A nanobody against a DUF4286 family protein

The starting design is this nanobody: QVQLQESGGGLVQPGGSLRLSCIASGRTFSIAGMGWFRQVPGKERTFVSGINFFTDSTYYVNSVKGRFTISRDRAKNTVYLQMNSLKPEDTAVYYCAAWVLGEEYAYWGQGTQVTVSS

Its target is a DUF4286 family protein: MIVYNVSCSVDKSIIKDWLKWIIENHIPEILSCSRFIEAKIYRVVSSKENDITYAIAYKCHNIKDLHHYQANFALDLQKKHLDKFGEKVFCFRTVLEEINIKK

The predicted pose of the binder on its target:
């Protein structure tokens, strides 16, 4: 399994609007056209910062499915996110391979 | 190149039903998914429902779960949104969208008005 993880540092002033849009609009749109089989969103439990970090984990079966999303849809969907929230959200992306720990 | 045409909007009382249709034409074999968005004047367009053409999975915004059903008719290149138990807050212009393989931007219809009032 491959996990495409998008970690976003979100300015405290927009957290409510950002979460609503991410959960109700952005994630469902990505799932409607991609080969991701699920998405989960986490808040990083941390100490005192002006910004709060969220991790959005999109799961797919293999790297080919991730590349399909990146080649066909990612640019437009990332631009929508940037256009809406701009300088108040910083995201970085990592690609994770699930390693089975119960063999 | 894909063209989308919505229909089925109208005026309905609270608790009523409408069925929206979206007919796709052009290079429809390249469509990866279709969906519905809605827009209230002065606000941005927001996701309502989508259907993934690869997995056949369906998605809904929380406010419409249990009331709205998205479906497709492959033979007619048509996607439907069955809207039951309509509420005044469902009043909006509804837009059909299509995501197409090899193209980074969605195609959009012209929109159809849904008005829910007594």
């Amino acid at each position: 399994m491959i996990v495409y993880n998008v970690s976003c540092s979100v300015d405290k002033s927009i957290i409510k609007d950002w979460l609503k849009w991410i959960i109700e609009n952005h994630i469902p749109e990505i799932l409607s056209c991609s080969r991701f089989i699920e998405a989960k969103i986490y808040r990083v439990v941390s100490s005192k910062e002006n910004d709060i970090t969220y991790a959005i984990a999109y799961k797919c079966h293999n790297i080919k499915d991730l590349h399909h999303y990146q080649a066909n849809f990612a640019l437009d969907l990332q631009k929508k996110h940037l256009d809406k929230f701009g300088e108040k959200v910083f995201c970085f992306r990592t690609v994770l391979e699930e390693i089975n720990i119960k063999k | 190149q894909v063209q989308l045409q919505e229909s089925g909007g109208g005026l309905v009382q609270p608790g009523g039903s409408l069925r929206l249709s979206c007919i796709a034409s052009g290079r429809t074999f390249s469509i990866a998914g279709m969906g519905w968005f809605r827009q209230v004047p002065g606000k941005e367009r927001t996701f309502v429902s989508g259907i993934n053409f690869f997995t056949d999975s369906t998605y809904y915004v929380n406010s419409v779960k249990g009331r709205f059903t998205i479906s497709r008719d492959r033979a007619k290149n048509t996607v439907y949104l069955q809207m039951n138990s309509l509420k005044p807050e469902d009043t909006a212009v509804y837009y059909c969208a299509a995501w197409v393989l090899g193209e980074e931007y969605a195609y959009w219809g012209q929109g159809t008005q849904v008005t829910v009032s007594s």

The nanobody sits on a mostly helical surface. In the framework, Phe47 lies against target Asn25, Pro28 and Glu29, and Glu44 pairs with target Lys84. CDR2 covers target Leu31 to Arg35, while CDR3 reaches from target Glu29 to the helix bearing Phe73. Numbering is sequential along each chain, and residues belong to the binder unless assigned to the target. All structures and outcomes here are computed, with no binding measured.

The first design puts glycine in place of Leu101 and leucine in place of Gly102, in CDR3. Leu101 rests on target His68 and Phe73, and the Gly102 backbone hydrogen-bonds to target Asn72. Does predicted binding drop? Yes, it drops. No reliable pose emerges, perhaps because leucine cannot cover those rings from one position along.

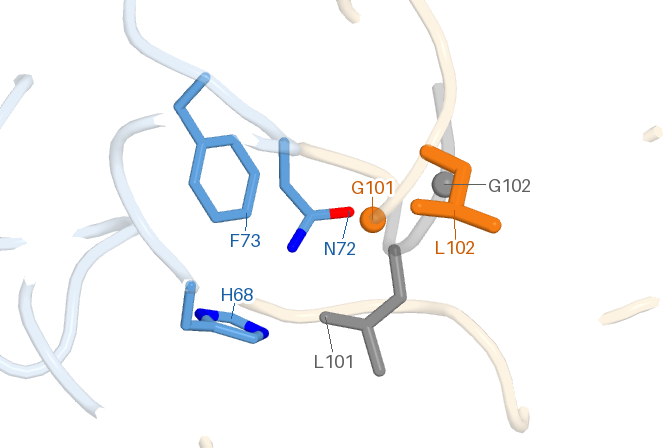
Gly101 and Leu102 near target His68, Asn72 and Phe73, with old side chains gray, new ones orange and target residues blue. Only one of the repeated predictions is pictured each time, with dashes for its possible hydrogen bonds; the text goes by what most predictions agree on, which may be fewer bonds.

In CDR2, take leucine in place of Gly50, which grazes target Ser32, and arginine in place of Tyr59, which lies on target Leu31 and Ser32. Would this design lose grip? Yes, its modelled grip loosens. Its placement is uncertain, and either crowding at 50 or the lost ring could be responsible.

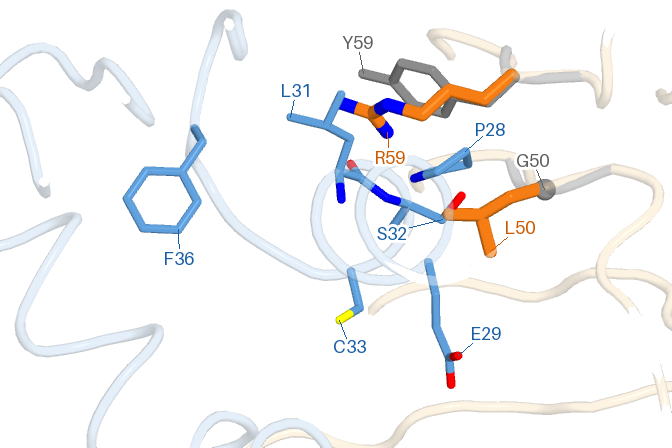
Leu50 and Arg59 overlaid on the earlier pose, near target Pro28, Leu31 and Ser32.

Trp99 in CDR3 hydrogen-bonds to target Glu29 and contacts target Ser32, Cys33 and Phe73, while Glu104 leans on target Leu75. Is binding better with arginine in place of Trp99 and tyrosine in place of Glu104? No, it is predicted to be worse. There is no dependable pose, but arginine plausibly fills the broad indole's site poorly.

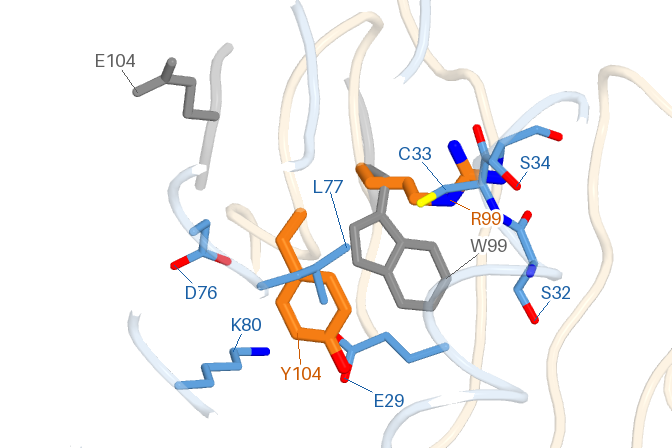
Arg99 and Tyr104 overlaid on the earlier pose, near target Glu29, Cys33 and Asp76.

Next come arginine in place of Ser57, proline in place of Glu104 and methionine in place of Tyr105. Ser57 in CDR2 has no lasting contact, while the CDR3 pair meet target Leu75 and Asp76, respectively. Any binding benefit? Yes, a large predicted one, and this design becomes the incumbent, the base for further replacements. Arg57 brushes target Ile37, Pro104 target Asn72 and Asp76, and Met105 target Asp76. Such faint contacts do not explain the gain.

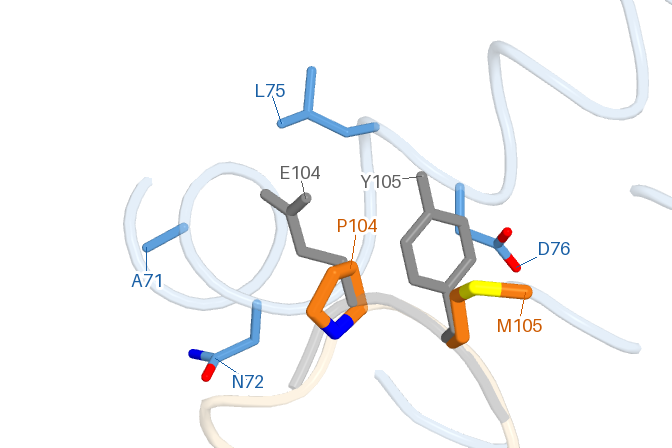
Pro104 and Met105 near target Asn72, Leu75 and Asp76.

Trp99 still bonds to target Glu29, and Leu101 covers target His68 and Phe73. Would histidine in place of Trp99 and serine in place of Leu101 make binding worse or better? Worse, by prediction. His99 keeps the bond but loses target Ser32, and Ser101 only skims its neighbors. Reduced packing probably outweighs a new hydrogen bond from Arg57 to the backbone of target Ile37.

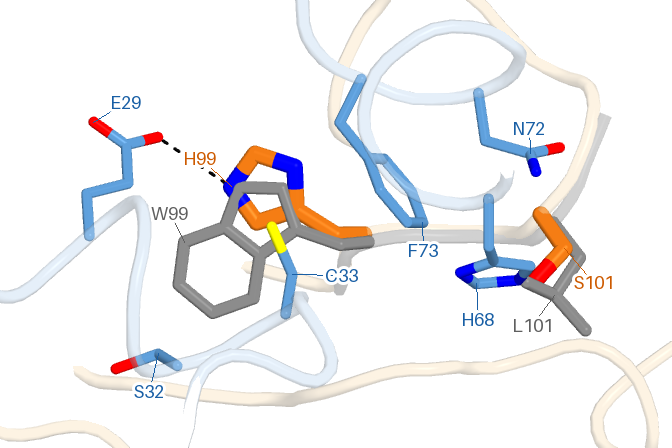
His99 and Ser101 near target Glu29, Ser32, His68 and Phe73.

In the incumbent's CDR2, Phe54 lies against target Arg35 and His68, and Arg57 just reaches target Ile37. Judge glutamate in place of Phe54 with phenylalanine in place of Arg57: does binding drop? No, it is predicted to hold about steady, and the incumbent stays. Glu54 forms a salt bridge with target Arg35, possibly offsetting the lost ring, while Phe57 grazes target Ile37.

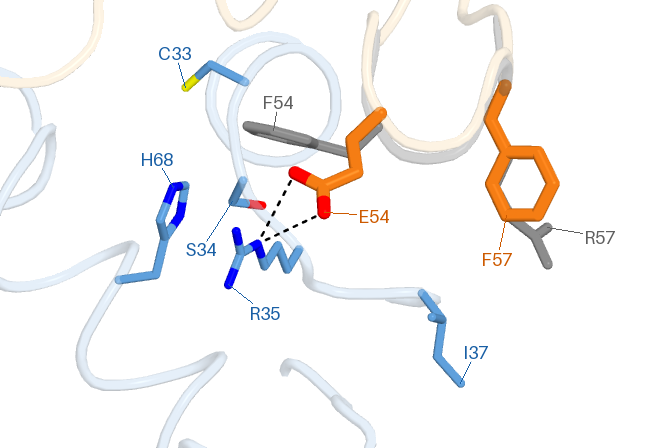
Glu54 and Phe57 near target Arg35, Ile37 and His68.

Now put tyrosine in place of Phe54, beside target Arg35 and His68, and tryptophan in place of Val100, a CDR3 residue brushing target Phe73. Would the grip loosen? No, the computed grip stays much the same, and neither replacement is kept. Tyr54 retains target Arg35, and Trp100 hardly reaches target Phe73, so its bulk seems unused. Met105 settles against target Asp76, while Leu101 leaves target His68.

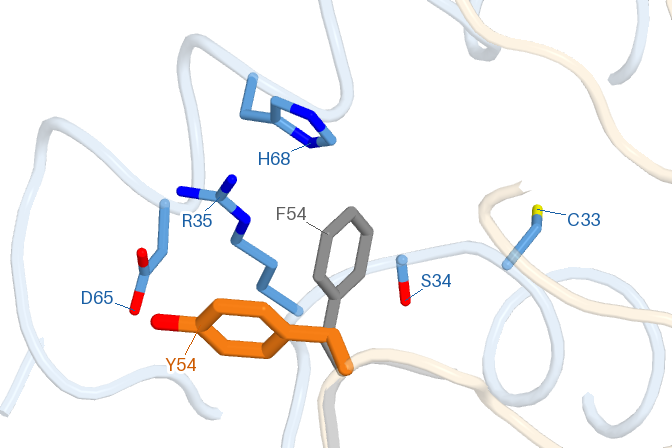
Tyr54 near target Arg35, Asp65 and His68.

Arg57 lightly meets target Ile37, and Tyr59 covers target Leu31 and Ser32. Is binding better with glutamate in place of Arg57 and arginine in place of Tyr59? No, the prediction is far worse, with no settled pose. Both designs carrying Arg59 suffer, which suggests the tyrosine matters, though charge reversal at 57 may contribute.

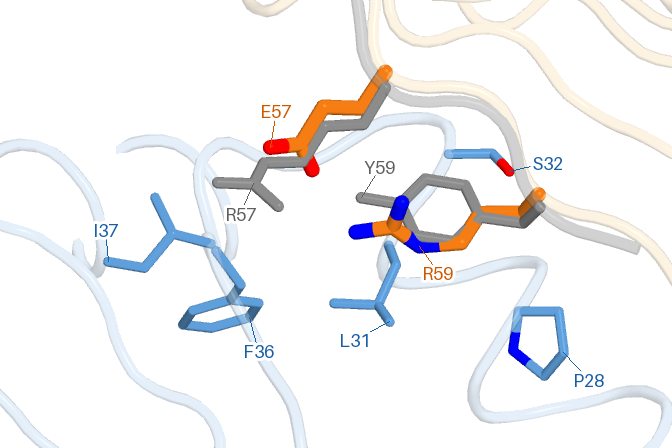
Glu57 and Arg59 near target Leu31, Ser32 and Ile37.

Try glycine in place of Phe54, which leans on target Arg35 and His68, and glutamine in place of Gly102, whose backbone bonds to target Asn72. Any benefit? Neither benefit nor harm is predicted, so the incumbent stays. Gly54 has no lasting contact, hinting that the ring is dispensable here, and Gln102 keeps the backbone bond, which needs no particular side chain.

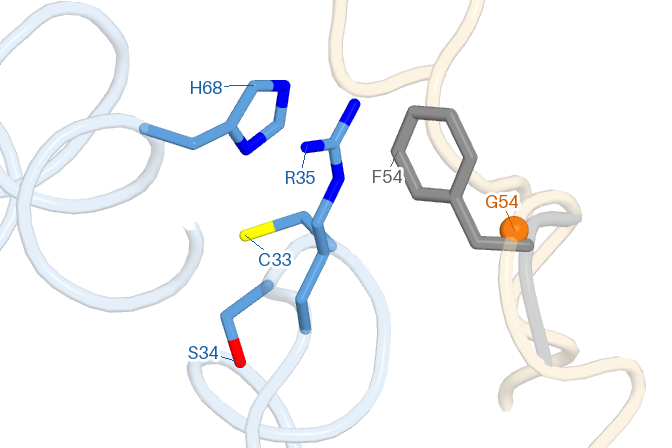
Gly54 near target Cys33, Ser34, Arg35 and His68.

Consider proline in place of Val100, at the edge of target Phe73, and serine in place of Leu101, which rests on that ring and target His68. Would binding be worse or better? Far worse, as modelled. No clear pose results. Proline may distort CDR3, compounding the loss of leucine's nonpolar surface.

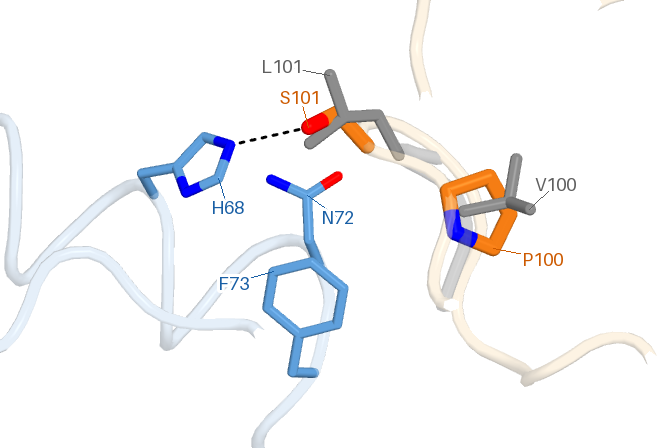
Pro100 and Ser101 near target His68, Asn72 and Phe73.

In CDR2, Ile51 skims target Ser32, while Asn52 lies against it and hydrogen-bonds to the backbone of target Leu31 and Ser34. With tyrosine in place of Ile51 and glutamine in place of Asn52, does binding drop? Yes, predicted binding falls steeply, leaving the pose uncertain. Glutamine may be too long for those bonds, or tyrosine may crowd the loop.

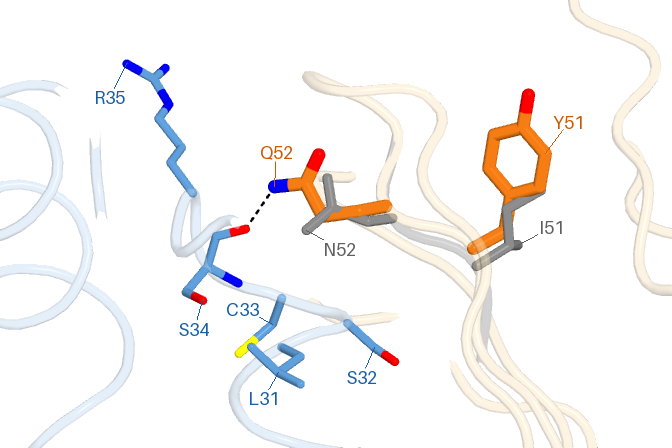
Tyr51 and Gln52 near target Leu31, Ser32 and Ser34.

Take leucine in place of Ile51, which grazes target Ser32, and glutamate in place of Pro104, which brushes target Asn72 and Asp76. Would this design lose grip? No, its computed grip tightens, making it the incumbent. Leu51 still only grazes target Ser32, and the restored Glu104 just reaches target Asp76, so the contacts leave the gain unexplained.

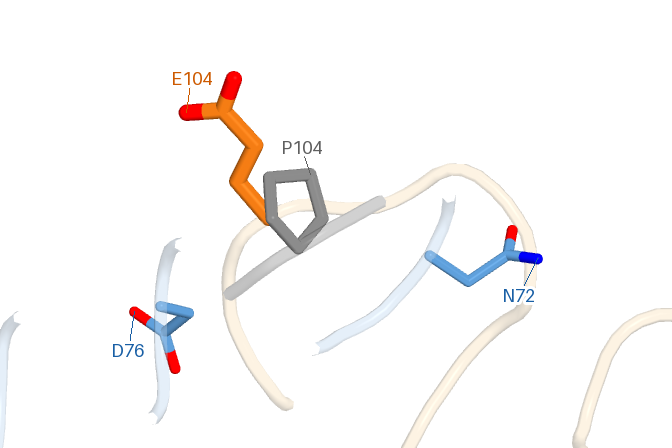
Glu104 near target Asn72 and Asp76.

In CDR3, Glu103 faintly contacts target Asn72, and Met105 target Asp76. Is binding better with threonine in place of Glu103 and tyrosine in place of Met105? Better, yes, by prediction, and both carry forward. Thr103 has no lasting contact, but the restored Tyr105 hydrogen-bonds to target Glu29 and Lys80 and lies against target Phe73, Asp76 and Leu77. A hydroxyl-tipped ring seems suited to this mixed surface, though removing a negative charge at 103 may also help.

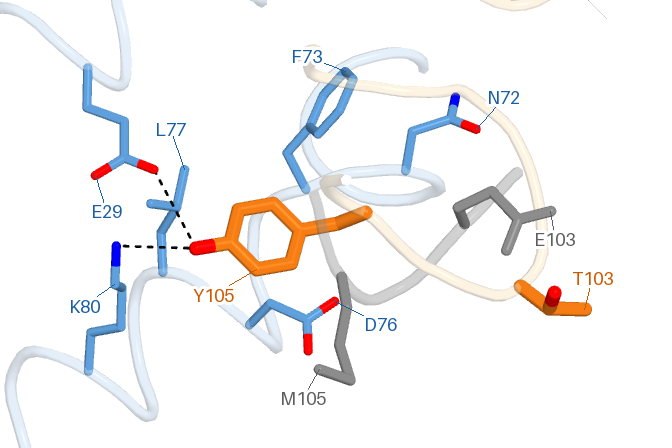
Thr103 and Tyr105 near target Glu29, Phe73, Leu77 and Lys80.

Phe54 rests on target Arg35, and Arg57 now lies along target Ile37, hydrogen-bonding to its backbone. Any benefit from leucine in place of Phe54 and serine in place of Arg57? None, the pair is a large predicted liability. Leu54 keeps target Arg35, but Ser57 loses contact, and Tyr105 drops its bond to target Lys80. Serine is probably too short to span the gap.

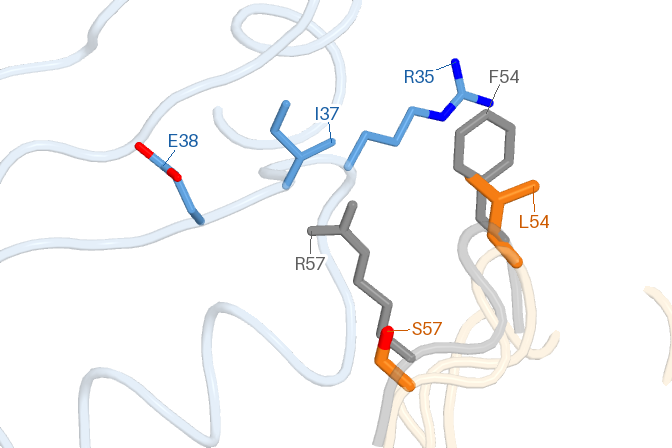
Leu54 and Ser57 near target Arg35, Ile37 and Glu38.

Gly33 in CDR1 skims target Ser32, Phe54 covers target Arg35, and Val100 brushes target Phe73. Would threonine in place of Gly33, glutamate in place of Phe54 and tryptophan in place of Val100 make binding worse or better? Far worse, as computed, with no trustworthy pose. Earlier designs tolerate Glu54 and Trp100, so crowding by Thr33 is a plausible but unproven cause.

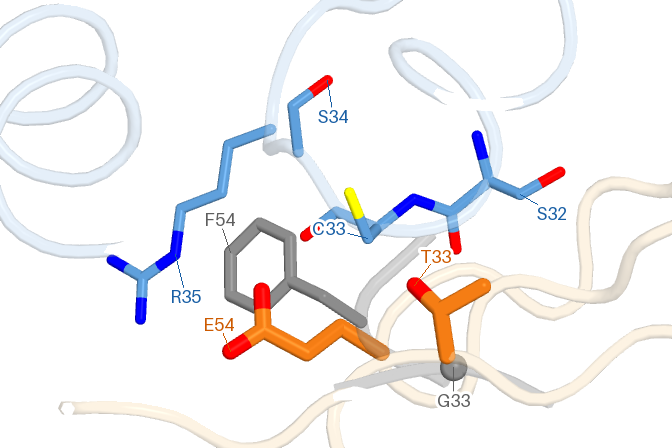
Thr33 and Glu54 overlaid on the earlier pose, near target Ser32 and Arg35.

Judge leucine in place of Asn52, which bonds to the backbone of target Leu31 and Ser34, with isoleucine in place of Phe54, against target Arg35. Does binding drop? Yes, it is predicted to drop sharply. The placement is unreliable, but leucine's side chain cannot make hydrogen bonds, a likely contributor.

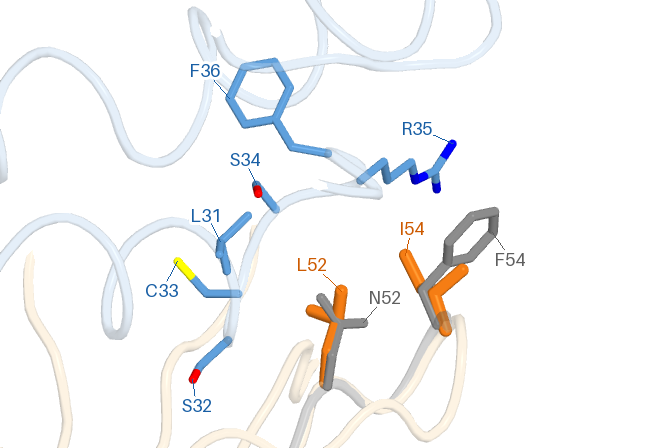
Leu52 and Ile54 overlaid on the earlier pose, near target Leu31, Ser34 and Arg35.

The best design overall is: QVQLQESGGGLVQPGGSLRLSCIASGRTFSIAGMGWFRQVPGKERTFVSGLNFFTDRTYYVNSVKGRFTISRDRAKNTVYLQMNSLKPEDTAVYYCAAWVLGTEYAYWGQGTQVTVSS

It differs from the start by Leu51, Arg57 and Thr103, and is predicted to bind far better, with a confidently modelled interface.

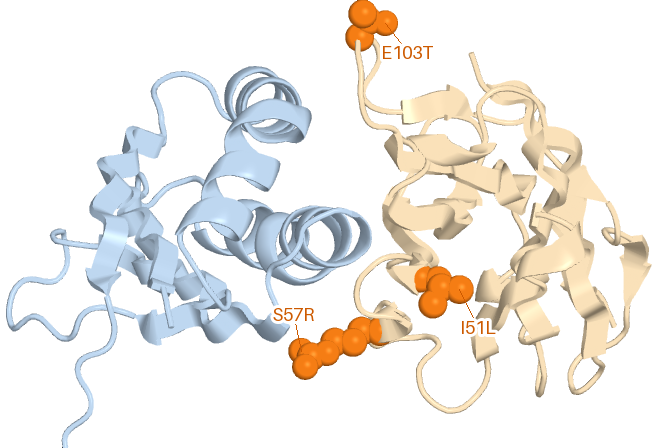
The final complex, target pale blue and binder pale orange, with side chains that differ from the start as orange spheres.

Against this target, the predictions favor hydrogen-bonding aromatics, Trp99 and Tyr105, at target Glu29, and nonpolar Leu101 on target Phe73. In CDR2 they favor short, polar Asn52 and long Arg57 for bonding to the target's backbone, with Tyr59 covering target Leu31 and Ser32. Framework Phe47 and Glu44 keep their contacts but are untested, and position 54 appears fairly tolerant. With the caution that replacements are always judged in combination, the predictions argue against bulk at 33 or 50, proline at 100, small residues at 101, serine or glutamate at 57, arginine at 59, and replacing Asn52 or Trp99.